# A nanobody against a Luteibacter DUF6968 protein

The starting design was a nanobody that lay across strands and a neighbouring helical surface of its target, a DUF6968 domain-containing protein from an unclassified Luteibacter. All structures and binding outcomes here were predicted by computation, and none was measured.

Target sequence: MTNTFNKTSIAFEFDHKYGKSACLLIGTPIRLCEDEWQCPYQFVGLSNTKTRWISGADAYQSLVLAIRVAAAVFSQLEEVQDGTVTWLGSSNLALFKTSEP

Starting design: QVQLVESGGGLVQAGGSLRLSCAVSGRTYFINVVGWFRQAPGKEREFVAGIENVQGRTYVADSAKGRFTISRDNAKNSVYLQMDSLKPEDTALYYCAAAENYYPKRASRPEVYDYWGQGTQVTVSS

Numbering runs sequentially along each chain and follows no antibody scheme.

CDR3 lay along a target strand, with binder Y102 pairing backbone to backbone with target W53 and S55. Salt bridges flanked it: binder E100 met target K50 and R52, binder D114 met target K50, and binder K105 and R106 met target D35 and E36 respectively. CDR1 set Y29 and F30 against target V73 and L77, while V54 of CDR2 rested on target L65 and V69.

## Y to A at position 103

Predicted binding was far weaker with alanine at 103. In CDR3, the tyrosine had nestled against target L32, Q38 and W53 and hydrogen-bonded to Q38. The variant could not be docked reliably, probably because a methyl group replaces neither the ring's surface nor its hydroxyl.

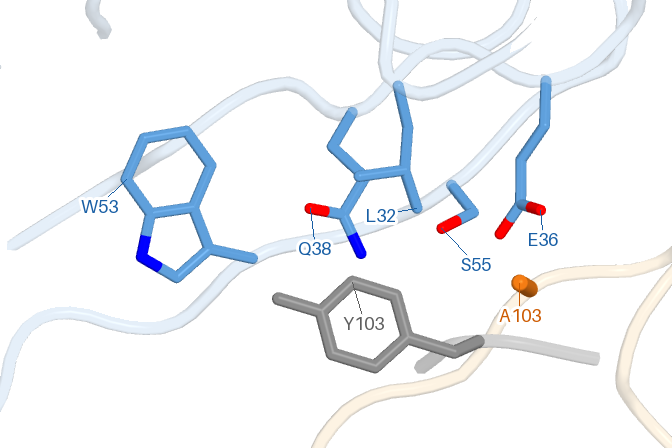
Y to A at position 103, with the old side chain gray, the new one orange, and target L32, Q38 and W53 blue. Dashes in these pictures mark polar contacts in a single prediction; the discussion ignores those that don't recur across predictions.

## Q to I at position 55

Isoleucine at 55 made the nanobody much less likely to bind, by the model. The CDR2 glutamine had only grazed target Q61 and L65, yet the variant had no dependable placement. Lost contacts hardly explain this; a side chain branched next to the backbone may have strained the loop.

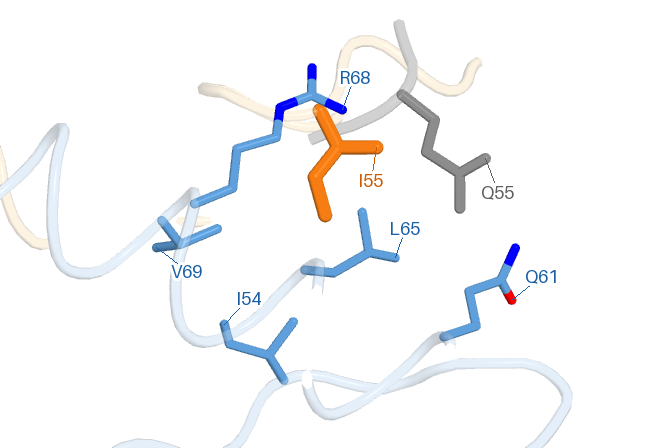
Q to I at position 55, beside target Q61, L65 and R68.

## N to L at position 32, N to A at 101, Y to V at 102

These three mutations caused the modelled interface to deteriorate sharply. Binder N32, in CDR1, had brushed target I54 and V69. In CDR3, N101 had hydrogen-bonded to the backbone of target W53, and Y102 had covered target I54 while pairing with the strand. No convincing complex emerged, perhaps because that pairing was disturbed, though no mutation was isolated.

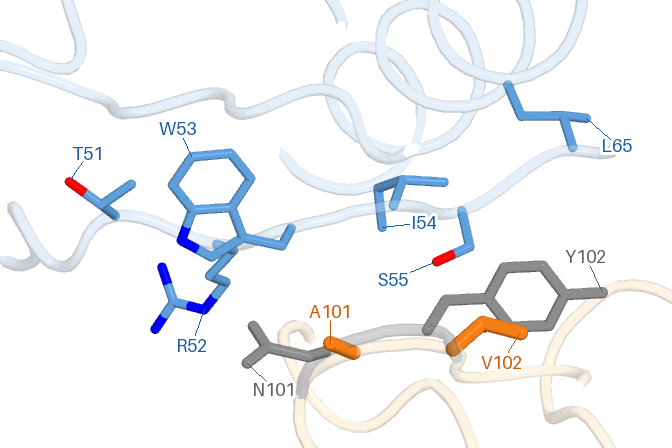
Y to V at position 102 and N to A at 101, laid onto the earlier pose near target W53, I54 and S55.

## F to Y at position 30

With tyrosine at 30, predicted binding became much weaker. The binder's phenylalanine had sat among target N48, R52, V73 and L77. Adding a hydroxyl left the docking uncertain, suggesting that this site lacked room or a partner for a polar tip.

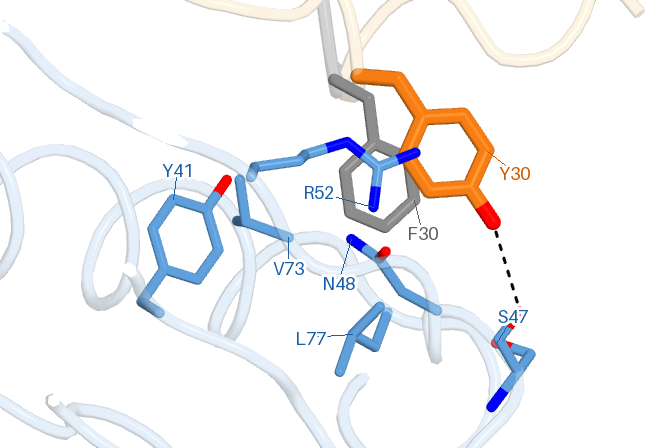
F to Y at position 30, among target N48, R52, V73 and L77.

## R to Y at position 27, Y to F at 29, R to M at 106

The model rated this combination far less likely to bind. Binder R27 and Y29 had held target E78 by a salt bridge and a hydrogen bond, and binder R106 had paired with target E36. Removing these partners for the target's acids plausibly explains why no clear binding mode remained, but their shares are unknown.

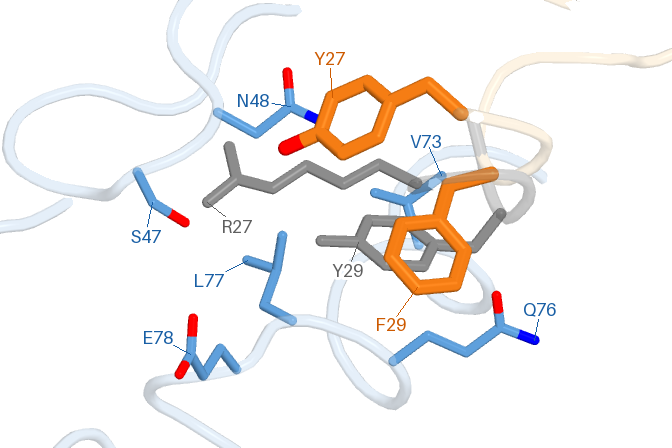
Y to F at position 29 and R to Y at 27, near target Q76, L77 and E78.

## Y to L at position 29

Leucine at 29 left predicted binding far weaker. The binder's tyrosine had spread over target V73, Q76 and L77 and hydrogen-bonded to E78. The variant's position was unresolved, presumably because leucine offers neither a flat ring nor a polar end.

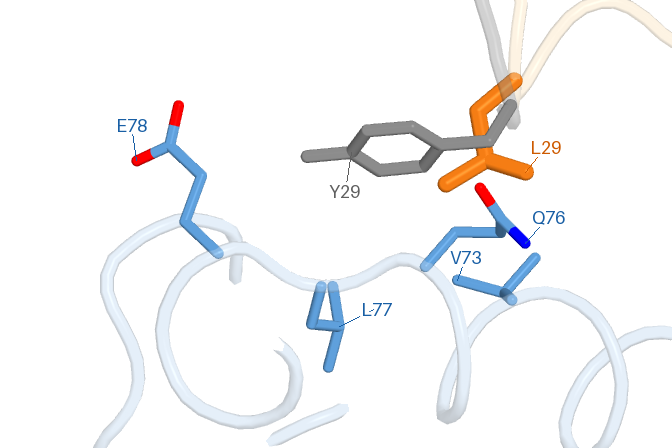
Y to L at position 29, facing target V73, Q76, L77 and E78.

## V to D at position 54, Q to F at 55, E to K at 100

The modelled interface deteriorated severely under these mutations. Binder V54 had met target L65 and V69, binder Q55 had been peripheral, and binder E100 had bridged to target K50 and R52. No trustworthy arrangement replaced this. An acid on a hydrophobic patch and a lysine facing positive charges are both plausible causes, and the phenylalanine cannot be excluded.

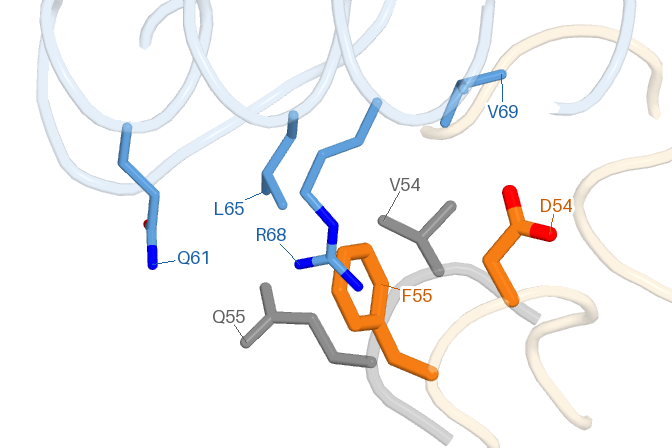
V to D at position 54 and Q to F at 55, laid onto the earlier pose near target L65 and V69.

## V to I at position 54

Isoleucine at 54 gave stronger predicted binding, and this variant replaced the start as the working design. Like valine, it leaned on target L65 and V69, where its extra carbon may have improved the hydrophobic fit. Elsewhere, binder K105 stopped resting against target E36.

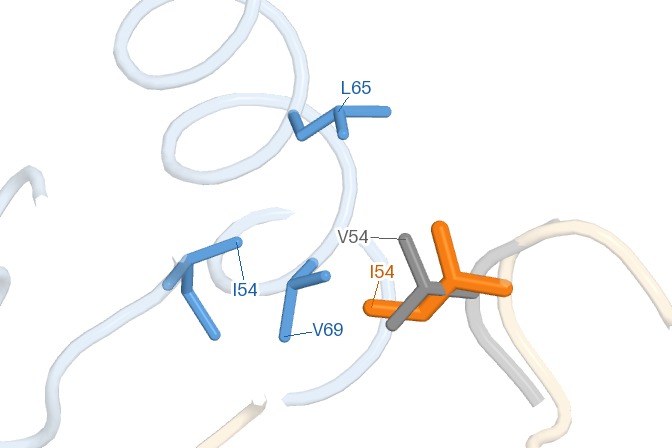
V to I at binder position 54, with target I54, L65 and V69.

## K to L at position 105

The modelled interface improved with leucine at 105, which joined binder I54 in the working design. The CDR3 lysine had hydrogen-bonded to the backbone of target D35, whereas leucine lay against target E36. Glutamate has a nonpolar stem, and covering it may have been worth more than a bond from a flexible lysine.

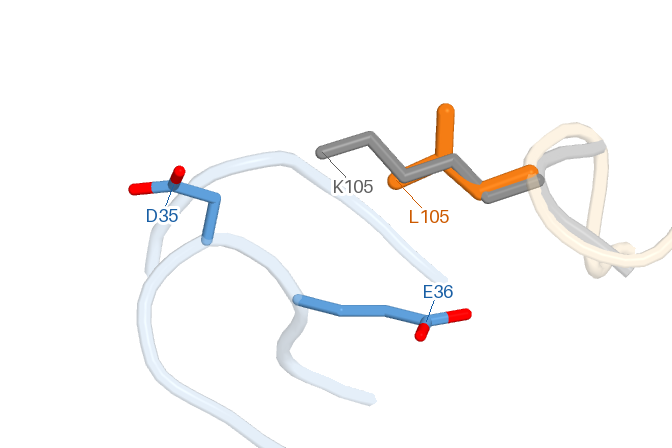
K to L at position 105, beside target D35 and E36.

## Q to L at position 55

Predicted binding was essentially unchanged by leucine at 55, so the working design kept glutamine. Glancing contact with target Q61 and L65 became equally light contact with L65 and R68. Since leucine was tolerated, isoleucine's earlier cost here probably reflected shape more than hydrophobicity.

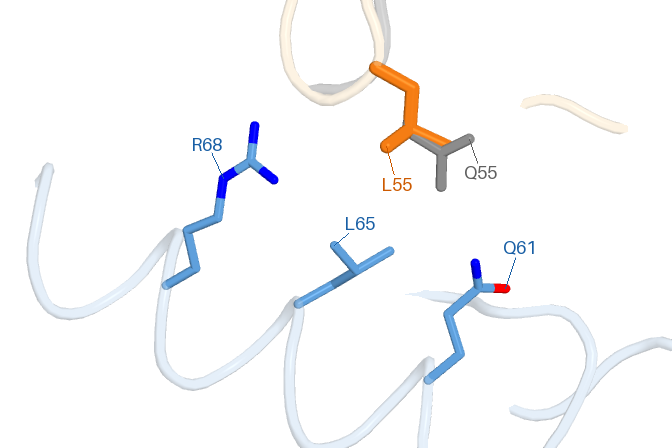
Q to L at position 55, near target Q61, L65 and R68.

## Y to R at position 29, F to I at 30, R to L at 106

This trio was much less likely to bind than the working design, by the model. It removed the CDR1 rings around target V73, the tyrosine's bond to target E78 and the salt bridge to target E36. The variant could not be placed with confidence, and any of these losses might have contributed.

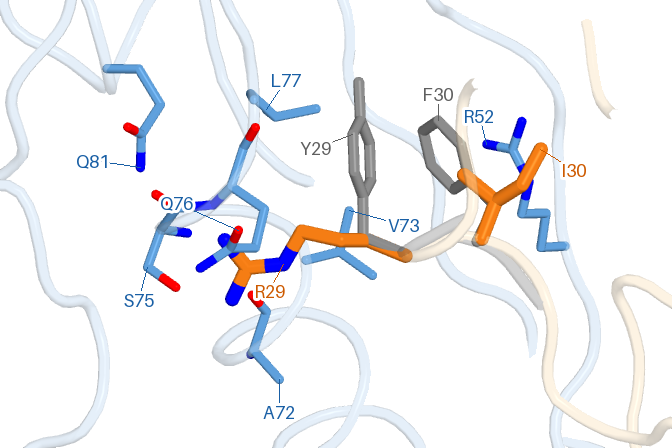
Y to R at position 29 and F to I at 30, laid onto the earlier pose near target R52, V73 and Q76.

## Y to L at position 29, Y to Q at 103, R to L at 106

Far weaker predicted binding followed these mutations. Binder Y103 had contacted target L32, Q38, W53 and S55, while binder Y29 and R106 had engaged target E78 and E36. No reliable complex remained. Leucine at 29 had already been damaging alone, so little can be inferred about the other two.

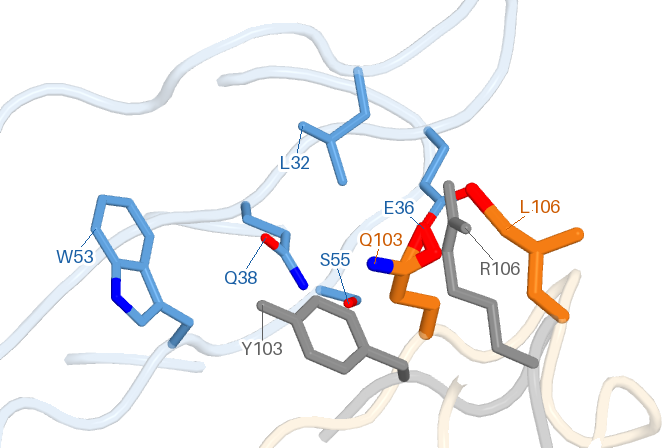
Y to Q at position 103 and R to L at 106, near target E36, Q38 and W53.

## E to I at position 100

Isoleucine at 100 was enough to make the modelled interface deteriorate greatly. The binder's glutamate had formed salt bridges with target K50 and R52 and lain along R52. The docking became uncertain, suggesting that hydrophobic contact could not stand in for negative charge at this basic patch.

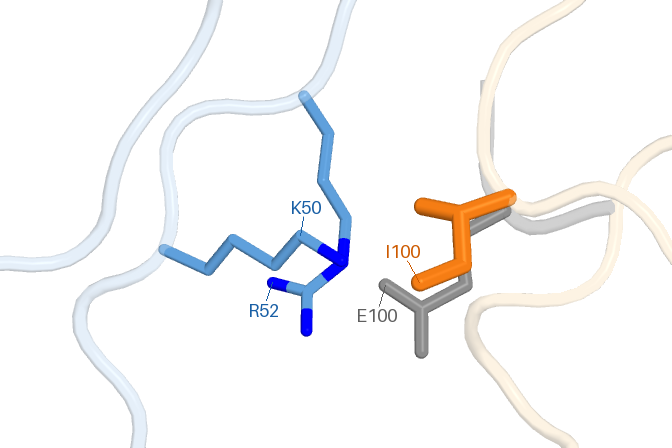
E to I at position 100, laid onto the earlier pose beside target K50 and R52.

## P to S at position 104

Serine at 104 made predicted binding much weaker. Both it and the proline only skimmed target S55. Nearby, binder Y103 lost contact with target S55, and binder L105 gained contact with target D35. These small shifts do not explain so large an effect; proline's rigidity may have held CDR3 in shape.

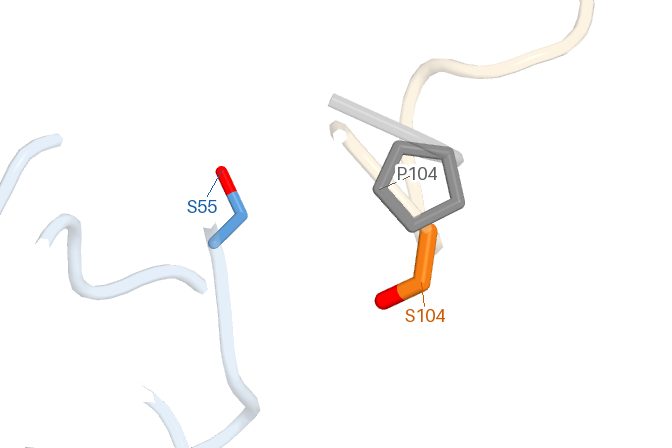
P to S at position 104, next to target S55.

## Y to F at position 29, Y to F at 102, R to K at 106

By the model, these substitutions together made binding far less likely. Binder Y29 lost the hydroxyl that could bond to target E78, and lysine replaced the arginine paired with target E36. Binder Y102 had bonded to the target strand through its backbone, which phenylalanine could in principle preserve. With no dependable structure, the cause remained open.

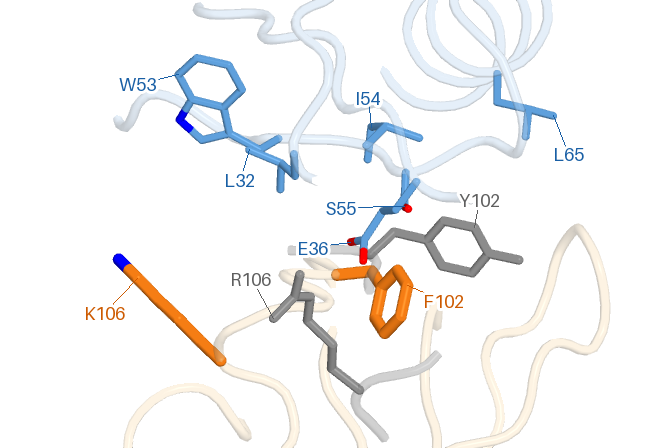
Y to F at position 102 and R to K at 106, near target E36, W53, I54 and S55.

## Y to L at position 29, alongside I54 and L105

In the updated working design, leucine at 29 again gave far weaker predicted binding. The tyrosine had touched target V73 and Q76 and bonded to E78, and without it the model settled on no clear placement. The gains in CDR2 and CDR3 apparently could not compensate.

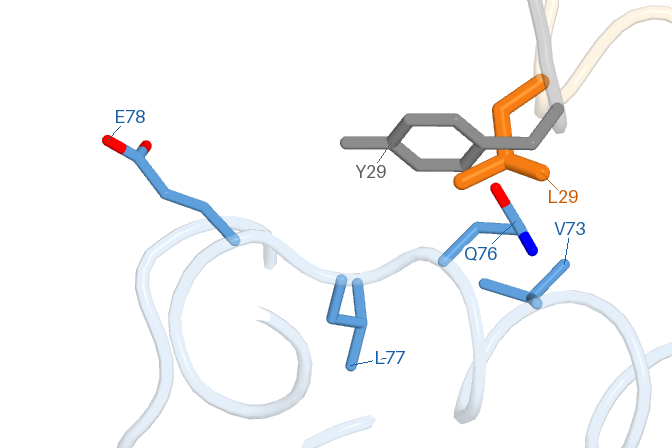
Y to L at position 29, with target V73, Q76, L77 and E78.

## L to Y at position 105

The modelled interface deteriorated with tyrosine at 105, though less drastically than in the other setbacks, and leucine stayed. Both side chains rested against target E36, so the contacts do not explain the difference.

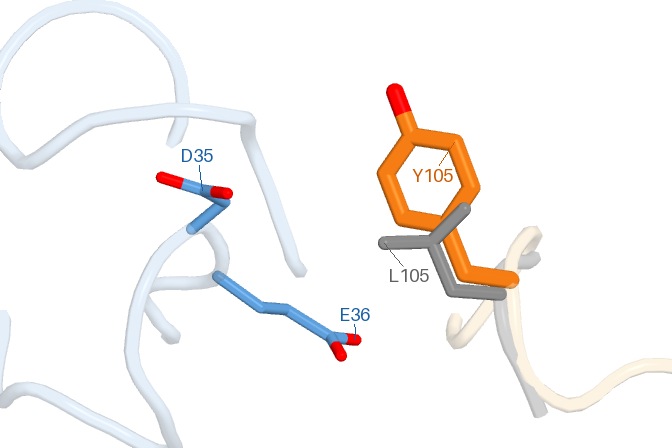
L to Y at position 105, beside target D35 and E36.

## Y to F at position 29, Y to W at 103, L to V at 105

Predicted binding was much weaker for this set. Binder Y29 and Y103 had hydrogen-bonded to target E78 and Q38, and binder L105 had covered target E36. The new contacts could not be established. Missing hydroxyls, tryptophan's bulk or valine's shorter reach might each have mattered.

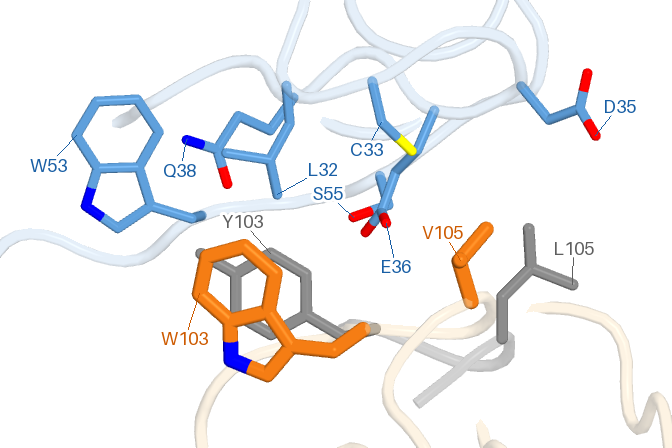
Y to W at position 103 and L to V at 105, near target L32, E36, Q38 and W53.

## E to D at position 52, I to V at 54, A to V at 107

With these mutations the nanobody was more likely to bind, by the model, and all three entered the working design. Binder I54, by then touching target V69 and bonding through its backbone to target R68, reverted to a valine against target L65 and V69. Binder positions 52 and 107 made no persistent target contact before or after.

Binder Q55 settled onto target L65, while binder Y102 lost a hydrogen bond to target S55 but kept its strand pairing, and binder Y103 lost contact with target W53. The loops may have adjusted indirectly, but no single mutation can be credited.

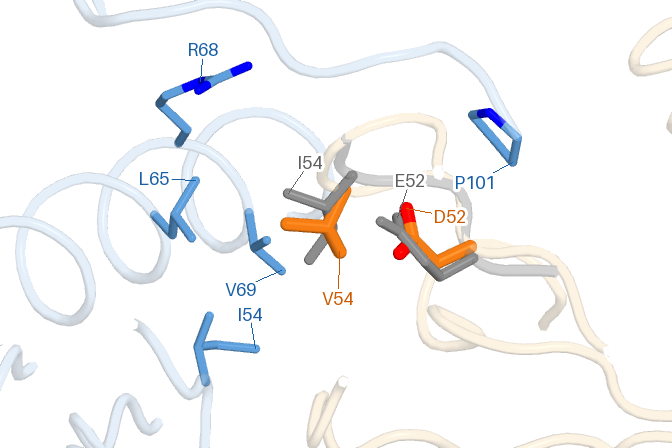
I to V at binder position 54 and E to D at 52, near target L65, R68 and V69.

## The final design

That last variant was the best overall, with far stronger predicted binding than the start and a confidently modelled interface. Its net mutations were E to D at position 52, K to L at position 105 and A to V at position 107.

Final sequence: QVQLVESGGGLVQAGGSLRLSCAVSGRTYFINVVGWFRQAPGKEREFVAGIDNVQGRTYVADSAKGRFTISRDNAKNSVYLQMDSLKPEDTALYYCAAAENYYPLRVSRPEVYDYWGQGTQVTVSS

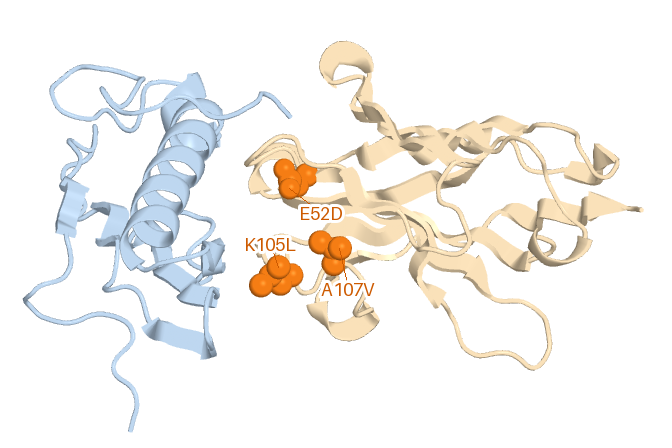
The final complex, with the target pale blue, the binder pale orange and side chains differing from the start as orange spheres.

## What this target wants from a binder

The predictions favored aromatic residues at both ends of the site: binder Y29 against target V73 and E78, binder F30 between target R52 and V73, and binder Y103 against target L32 and Q38. They also favored an acid at binder position 100, facing target K50 and R52, and proline at 104. Binder N101 and Y102 held the target strand, and binder R27, R106 and D114 supplied salt bridges, although none of these was tested alone.

Room for change lay around that core. Binder position 54 accepted valine or isoleucine against the target helix, 55 accepted glutamine or leucine, and 105 did better with leucine than with lysine or tyrosine. Binder D52 and V107 were favored as a set with V54.

The predictions argued against leucine at binder position 29, tyrosine at 30, isoleucine at 55 or 100, alanine at 103 and serine at 104. Even residues with little target contact deserved caution where they might shape a loop.